The target is a putative sensory transduction regulator from Alphaproteobacteria.

Target sequence: MKALSFALVAAFLPLPALAQTIGNSTAEAPLIKASAPEDVASEMQRLGYRAQLTTDNVGDPQIKSAAGGSNFLVWFYDCQDGNECGSIQFSVGFDTPSGLDLAVANEWNQQNRYGKAHLDDERDPYVQMDIAINGGMSPELFADNLKLWEDIVARFKQHIDW

Starting nanobody (VHH), numbered sequentially along the chain: EVQLLESGGGLVQPGGSLRLSCAASGRTFNTYAMAWFRQAPGKERELVSEILRNGNINYADSVKGRFTISRDNSKNTLYLQMNSLKPEDTAVYYCNALTKSPGRISSYWGQGTLVTVSS

Predicted complex (target, then binder):
């Protein structure tokens, strides 16, 4: 029995569509970096948060925002001459009529893994969440951290009877 | 802890000049935001000039073109060159330093130096 092998020559068309991913947004998922405060503010806005970029009193970037029904600040840290910042902190304080007992802050810190609490010199409560992003953070992880922060703010307000 | 000591105040005629100095303590002077404030009798303390960590310099409108802020990091010293002095510049002048720590900015003040502009 003679087997006739027929070699099929497949024509290789160039696949221009290997770069034809649907939409440009997948090619534009850049990391969120503290060294680019405008990009931090823009990503917060894209995620539906108010984000006003400004400058703090020492000349570092700062963002004014709101979450969990309260205004909060984004502080920038590890900056060189007001630039090239390496990390951010979400921070909110509450101006209470008489201040709180220190035990309120200590109880929060014992009961919660995220959001460090303290009282200022007037015994007004603060909760803060630091984010070390000096290599950049994916937009998805940044969104997760903002959602976590929103939940922290809401739970902290309930904890202090705000 | 930052300690600040002003000097160079005194009595001067209108149109004259003075140079204020502020000697600062601390090993990280180059990281401070520094400022001059003044307080005239019966008035609130007001910003005169500042130099921020990013190198930005700001002046109150009342002193622009007449006053110059500068710093010498090798001497841990802030300066205010005051030219074309006017009677309304009469005040106690205070040196101010701002330092930044987690979640707060701390402010430190000198005791002040008196500037009197009078005939």
């Amino acid at each position: 029995m003679k087997a006739l092998s027929f070699a099929l020559v497949a024509a290789f068309l160039p696949l221009p569509a290997l770069a034809q991913t649907i939409g440009n947004s997948t090619a534009e998922a850049p990391l969120i970096k503290a060294s680019a405060p405008e990009d931090v503010a823009s990503e917060m806005q894209r995620l539906g948060y108010r984000a006003q970029l400004t400058t703090d009193n020492v000349g570092d970037p700062q963002i004014k925002s709101a979450a969990g029904g309260s205004n909060f600040l984004v502080w920038f840290y590890d900056c060189q001459d007001g630039n090239e910042c390496g990390s951010i902190q979400f921070s909110v304080g509450f101006d209470t009529p008489s201040g709180l007992d220190l035990a309120v802050a200590n109880e929060w810190n014992q009961q919660n893994r995220y959001g460090k609490a303290h009282l200022d010199d007037e015994r007004d409560p603060y909760v803060q969440m630091d984010i070390a992003i000096n290599g950049g953070m994916s937009p998805e992880l940044f969104a997760d951290n903002l959602k976590l922060w929103e939940d922290i703010v809401a739970r902290f307000k309930q904890h202090i009877d705000w | 802890e930052v300690q600040l000591l002003e000097s160079g105040g005194g009595l001067v005629q209108p149109g004259g000049s003075l140079r204020l100095s502020c000697a600062a303590s601390g090993r990280t002077f180059n990281t401070y935001a520094m400022a001059w404030f003044r307080q005239a009798p019966g008035k609130e303390r007001e910003l005169v000039s500042e130099i921020l960590r990013n190198g930005n310099i700001n002046y109150a409108d009342s002193v622009k073109g007449r006053f110059t802020i500068s710093r010498d990091n090798s001497k841990n010293t802030l300066y205010l060159q005051m030219n074309s002095l006017k009677p309304e510049d009469t005040a106690v002048y205070y040196c101010n330093a701002l330092t930044k720590s987690p979640g707060r900015i701390s402010s430190y003040w000198g005791q002040g130096t008196l500037v009197t502009v009078s005939s």

All structures and binding outcomes here are computational estimates, and none has been measured.

## Variant 1: T28→L + P102→R

T28→L + P102→R is predicted to make the nanobody a looser binder than the parent sequence, meaning the best design so far (here, the starting one). Binder position 28, in CDR1, has no stable contact with the target as either residue. In CDR3, P102 only grazes target Y77, Q89 and K116, while the arginine reaches target D130 and forms a salt bridge.

Elsewhere, binder R53 gains a hydrogen bond to the target C79 backbone and binder K100 packs against target D60, but binder L98 and I105 lose their packing with target N57 and D56, respectively. Those losses may outweigh the gains, though neither substitution can be blamed individually. Both are dropped.

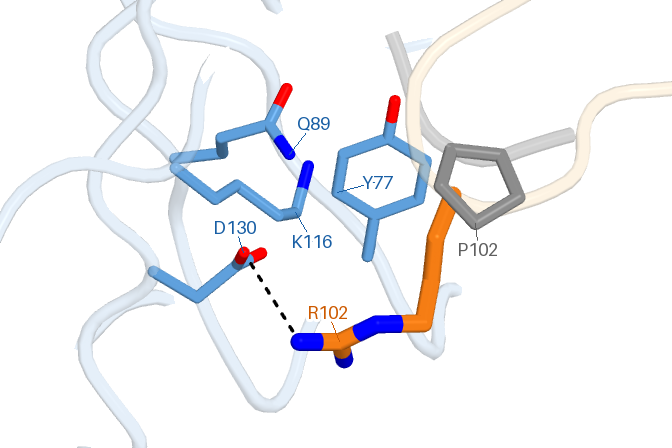
P102→R beside target Y77, Q89, K116 and D130, with the old side chain in gray, the new one in orange and target residues in blue. Each close-up shows one of several predicted models, with close polar atoms joined by dashes; the text follows the consensus of the predictions, so the two can differ.

## Variant 2: R53→N + L98→Y

Following R53→N + L98→Y, the target is expected to be bound far worse than by the parent sequence. Binder R53, in CDR2, makes a backbone-to-backbone hydrogen bond with target V58, lies against it, and forms a salt bridge with target D60. Binder L98, in CDR3, rests on target N57 and V58.

The variant cannot be placed reliably on the target, so any explanation has to come from the old contacts. A short, neutral asparagine cannot keep the salt bridge, and tyrosine may be too bulky for the leucine's space.

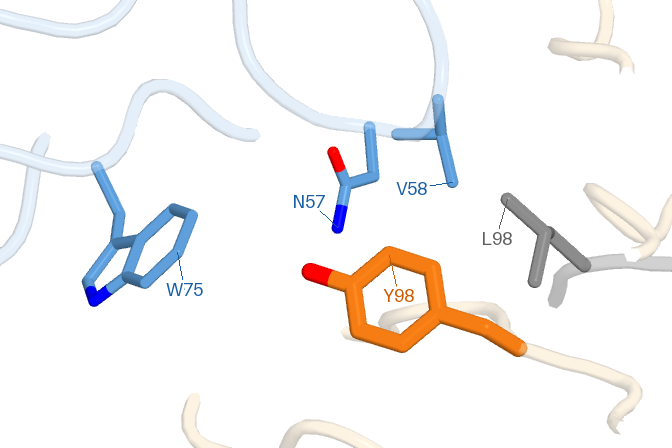
L98→Y with target N57, V58 and W75.

## Variant 3: N54→T + L98→Y

Predicted binding after N54→T + L98→Y is far worse than that of the parent sequence. Binder N54, in CDR2, sits against target G59 and hydrogen bonds to its backbone. Threonine is shorter and branches close to the main chain, so it might miss that bond. No trustworthy complex emerges to check this. The recurrence of L98→Y makes the tyrosine a suspect, but again it has company.

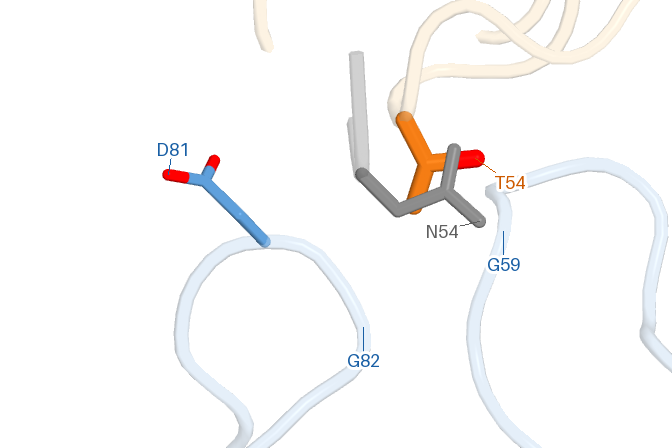
N54→T with target G59, D81 and G82.

## Variant 4: P102→D + G103→P

Under P102→D + G103→P, modelled binding to the target is far worse. In the parent sequence, P102 makes only glancing contact, while its CDR3 neighbor G103 hydrogen bonds through its backbone to target Y77.

Proline has no backbone NH and cannot adopt many conformations open to glycine, so it could distort this part of the loop. The aspartate also brings a charge that needs a partner or access to water. The variant has no dependable binding geometry, and either change could be responsible.

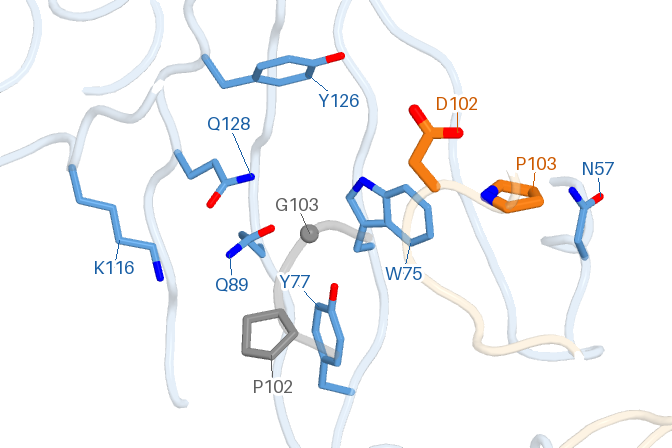
P102→D + G103→P laid onto the parent sequence's pose, with target residues including W75, Y77, Q89, K116 and Q128.

## Variant 5: R53→Y

Carrying R53→Y, the nanobody is predicted to be severely impaired in binding relative to the parent sequence. It has no convincing placement on the target, and this time a single substitution is responsible. Tyrosine could in principle keep the backbone hydrogen bond and some packing with target V58, but it cannot form a salt bridge with target D60. That suggests the site needs arginine's charge, its flexible reach, or both.

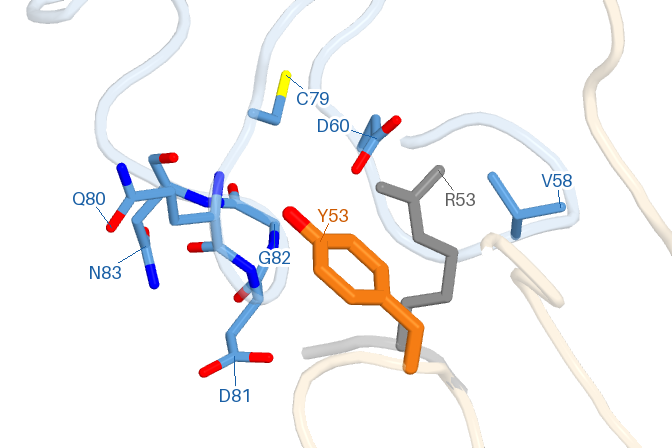
R53→Y superimposed on the parent sequence's pose, near target V58, D60 and C79 through N83.

## Variant 6: A33→D

A33→D is expected to make the nanobody a much looser binder than the parent sequence. Binder A33, in CDR1, puts its methyl group against target V58. Aspartate would press a larger, charged group onto that hydrophobic side chain, in a stretch already made acidic by target D56 and D60. Desolvation and repulsion are plausible costs, though the variant's pose is too uncertain to show either.

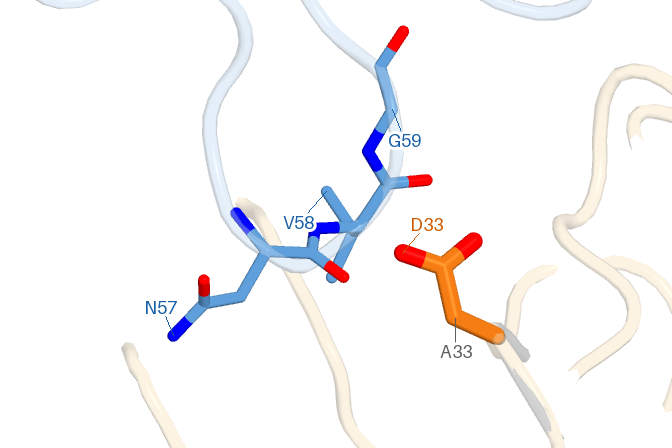
A33→D laid onto the parent sequence's pose, with target N57, V58 and G59.

## Variant 7: L98→Y + S101→L

Following L98→Y + S101→L, the target is predicted to be bound far worse than by the parent sequence. Binder S101, in CDR3, uses its backbone to hydrogen bond with target Y77. Leucine could do the same only if the loop accommodates its bulk, and there is no reliable complex to inspect.

Every variant containing L98→Y has now fared badly, which fits a ring crowding target N57 and V58 without proving it. The starting design remains the parent sequence.

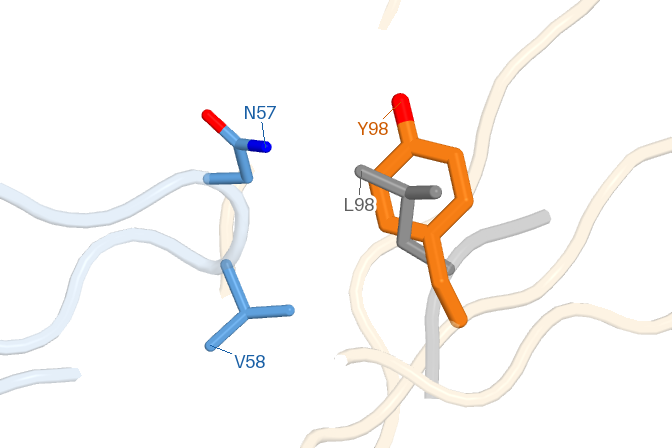
L98→Y next to target N57 and V58.

## Variant 8: P102→N

Computed binding after P102→N is better than that of the parent sequence. Where proline merely brushed the surface, binder N102 hydrogen bonds through its backbone to target Y77 and Q128, and through its side chain to target Q89, K116 and Q128. Binder R53 also gains packing against target D60 and a hydrogen bond to the target C79 backbone.

A compact amide that both donates and accepts hydrogen bonds seems well matched to this polar patch. Arginine and aspartate each came with a second substitution, so they are not clean comparisons. P102→N is carried forward.

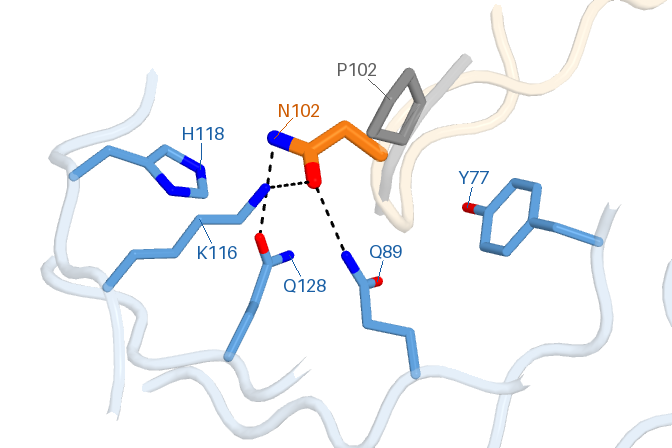
P102→N among target Y77, Q89, K116, H118 and Q128.

## Variant 9: T31→L

Under T31→L, predicted binding to the target is essentially unaffected. Neither threonine nor leucine at this CDR1 position touches the target consistently. Some packing drops away elsewhere (binder R53 with target D60, binder L98 with target N57, and binder I105 with target V58), apparently at little cost. The parent sequence keeps T31.

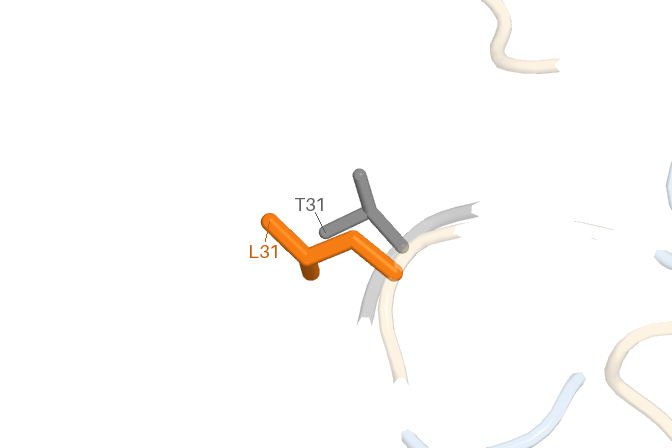
T31→L, with no target residue close enough to draw.

## Variant 10: R53→Y

Carrying R53→Y, now alongside N102, the nanobody is computed to bind far worse than the parent sequence. Here the arginine holds target V58 and D60 and also hydrogen bonds to the target C79 backbone. Replacing it again leaves no credible bound arrangement, so the hydrogen bonds gained at binder position 102 do not appear to make R53 dispensable.

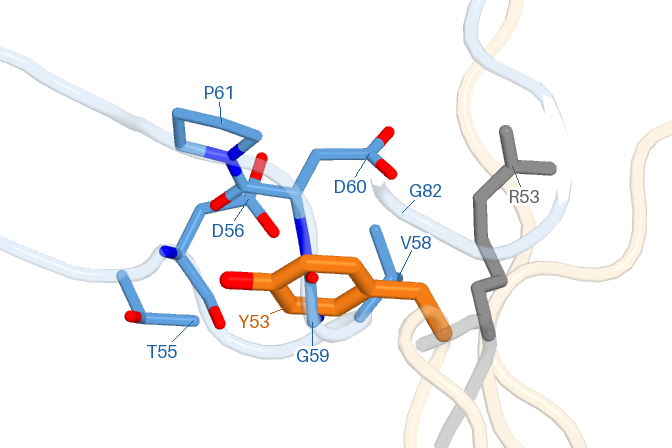
R53→Y overlaid on the parent sequence's pose, with target residues including D56, V58, G59 and D60.

## Variant 11: K100→N + G103→A

K100→N + G103→A is predicted to give a much looser binder than the parent sequence. Binder K100, in CDR3, uses its whole length. It forms salt bridges with target D56 and D60, hydrogen bonds to the target F76 backbone, and lies against target V58, D60, W75 and Y77.

Asparagine has neither the charge nor the reach for that job, while alanine at 103 could strain the backbone that bonds to target Y77. Losing the lysine is an appealing explanation, but the substitutions come together and the variant yields no reliable pose.

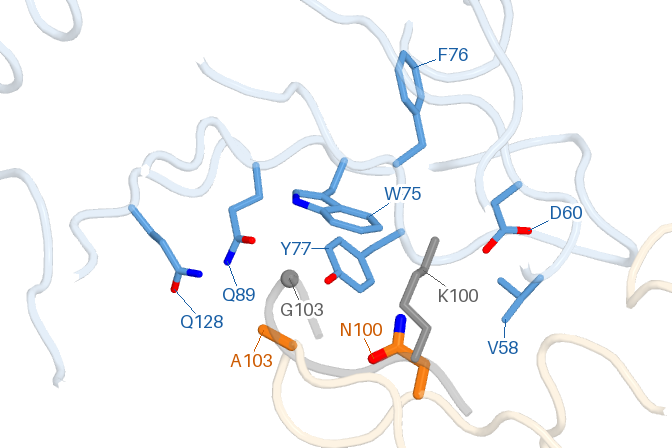
K100→N + G103→A laid onto the parent sequence's pose, with target residues including V58, D60, W75, F76 and Y77.

## Variant 12: G103→L + I105→V

Following G103→L + I105→V, the target is expected to be bound much less well than by the parent sequence. Binder I105, in CDR3, covers target N57, V58 and W75, and valine offers less surface for that. Leucine adds bulk where binder G103 brings the backbone up to target Y77.

The new contacts cannot be established with confidence. Proline, alanine and leucine at 103 have all accompanied large predicted losses, which hints that glycine is needed, although none was tested alone.

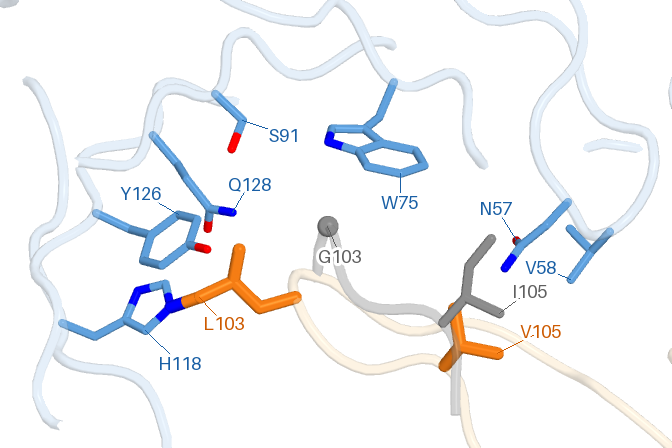
G103→L + I105→V with target residues including N57, V58, W75, Y126 and Q128.

## Variant 13: L98→V

Modelled binding after L98→V is worse than that of the parent sequence. The leucine rests on target N57, whereas valine touches target V58 instead. Binder I105 also loses its packing with target N57 and V58, as does binder R53 with target D60. The shorter, beta-branched side chain may support the surrounding interface less well, and it is not kept.

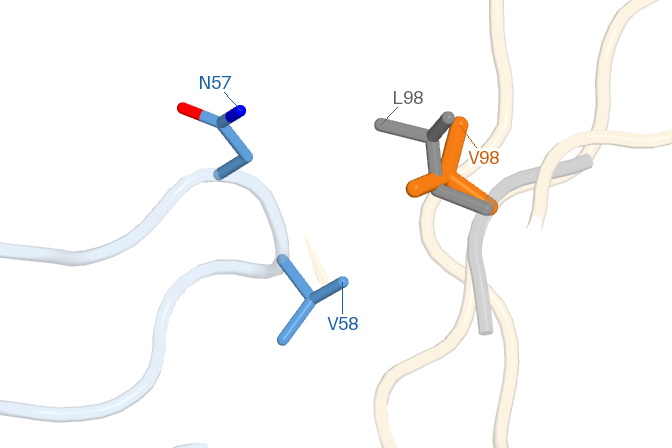
L98→V beside target N57 and V58.

## Variant 14: L98→K + I105→Y

Under L98→K + I105→Y, predicted binding to the target is better. Binder K98 lies against target V58 in place of leucine's contact with target N57. Binder Y105 keeps isoleucine's packing with target N57, V58 and W75 and adds a hydrogen bond to the N57 backbone. Nearby, binder K100 gains packing with target D56, while binder R53 loses its packing with target D60 but keeps the salt bridge.

Tyrosine offers both a broad ring and a hydroxyl, which plausibly suits this mixed surface. The new lysine forms no salt bridge and may serve as a slim, flexible chain. Their contributions cannot be separated, and both enter the parent sequence.

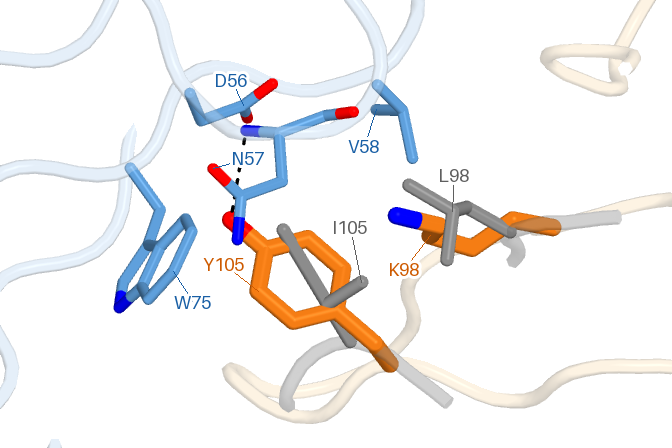
L98→K + I105→Y with target D56, N57, V58 and W75.

## Variant 15: T31→L + S106→Y

Carrying T31→L + S106→Y, the nanobody is improved in predicted binding relative to the parent sequence. Neither binder position 31 in CDR1 nor 106 in CDR3 holds a lasting contact with the target, before or after, so the contacts do not explain the gain. T31→L alone was about neutral in an earlier parent sequence, which points toward S106→Y or the combination without settling it. Both are kept.

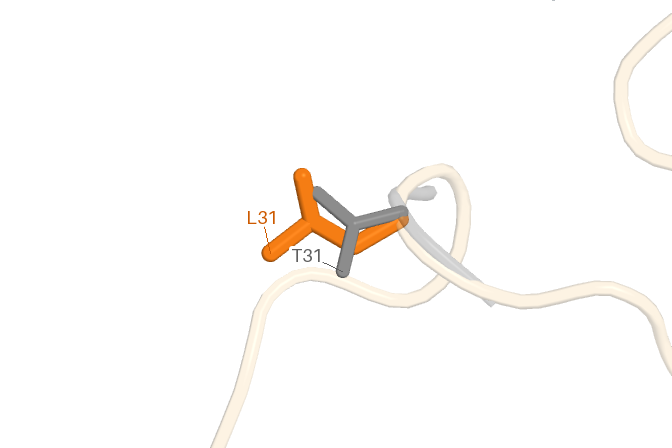
T31→L, with no target residue near enough to be shown.

## What the predictions favor

The best design overall is variant 15, which carries T31→L + L98→K + P102→N + I105→Y + S106→Y. It is predicted to bind far better than the starting nanobody, and its interface is modelled with confidence.

Final sequence: EVQLLESGGGLVQPGGSLRLSCAASGRTFNLYAMAWFRQAPGKERELVSEILRNGNINYADSVKGRFTISRDNSKNTLYLQMNSLKPEDTAVYYCNAKTKSNGRYYSYWGQGTLVTVSS

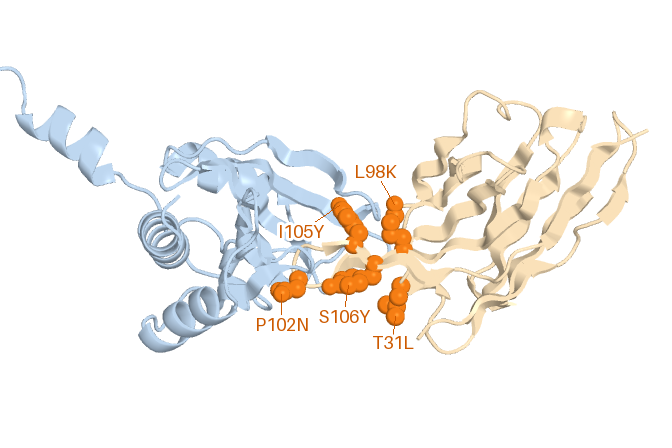
The whole final complex, with the target in pale blue, the binder in pale orange and the side chains that differ from the start as orange spheres.

The predictions favor a binder that surrounds target V58 with nonpolar surface and meets the neighboring acids with long, positive side chains. Binder A33, L52, R53, K98, K100 and Y105 all contact that valine, with binder N54 against target G59 next door. R53 pairs with target D60, and K100 with target D56 and D60. The final model also has a salt bridge from binder R104 to target D121, which no substitution tested.

The clearest single gain is a small, neutral amide at binder position 102, facing target Q89, K116 and Q128. A flexible chain at 98 together with a hydrogen-bonding aromatic at 105 is also favored, as is the L31 and Y106 pair, for reasons the contacts leave open.

The predictions argue directly against tyrosine at binder position 53, aspartate at 33 and valine at 98. On the weaker evidence of paired substitutions, they also favor avoiding tyrosine at 98, keeping lysine at 100 and leaving glycine at 103, where the backbone meets target Y77.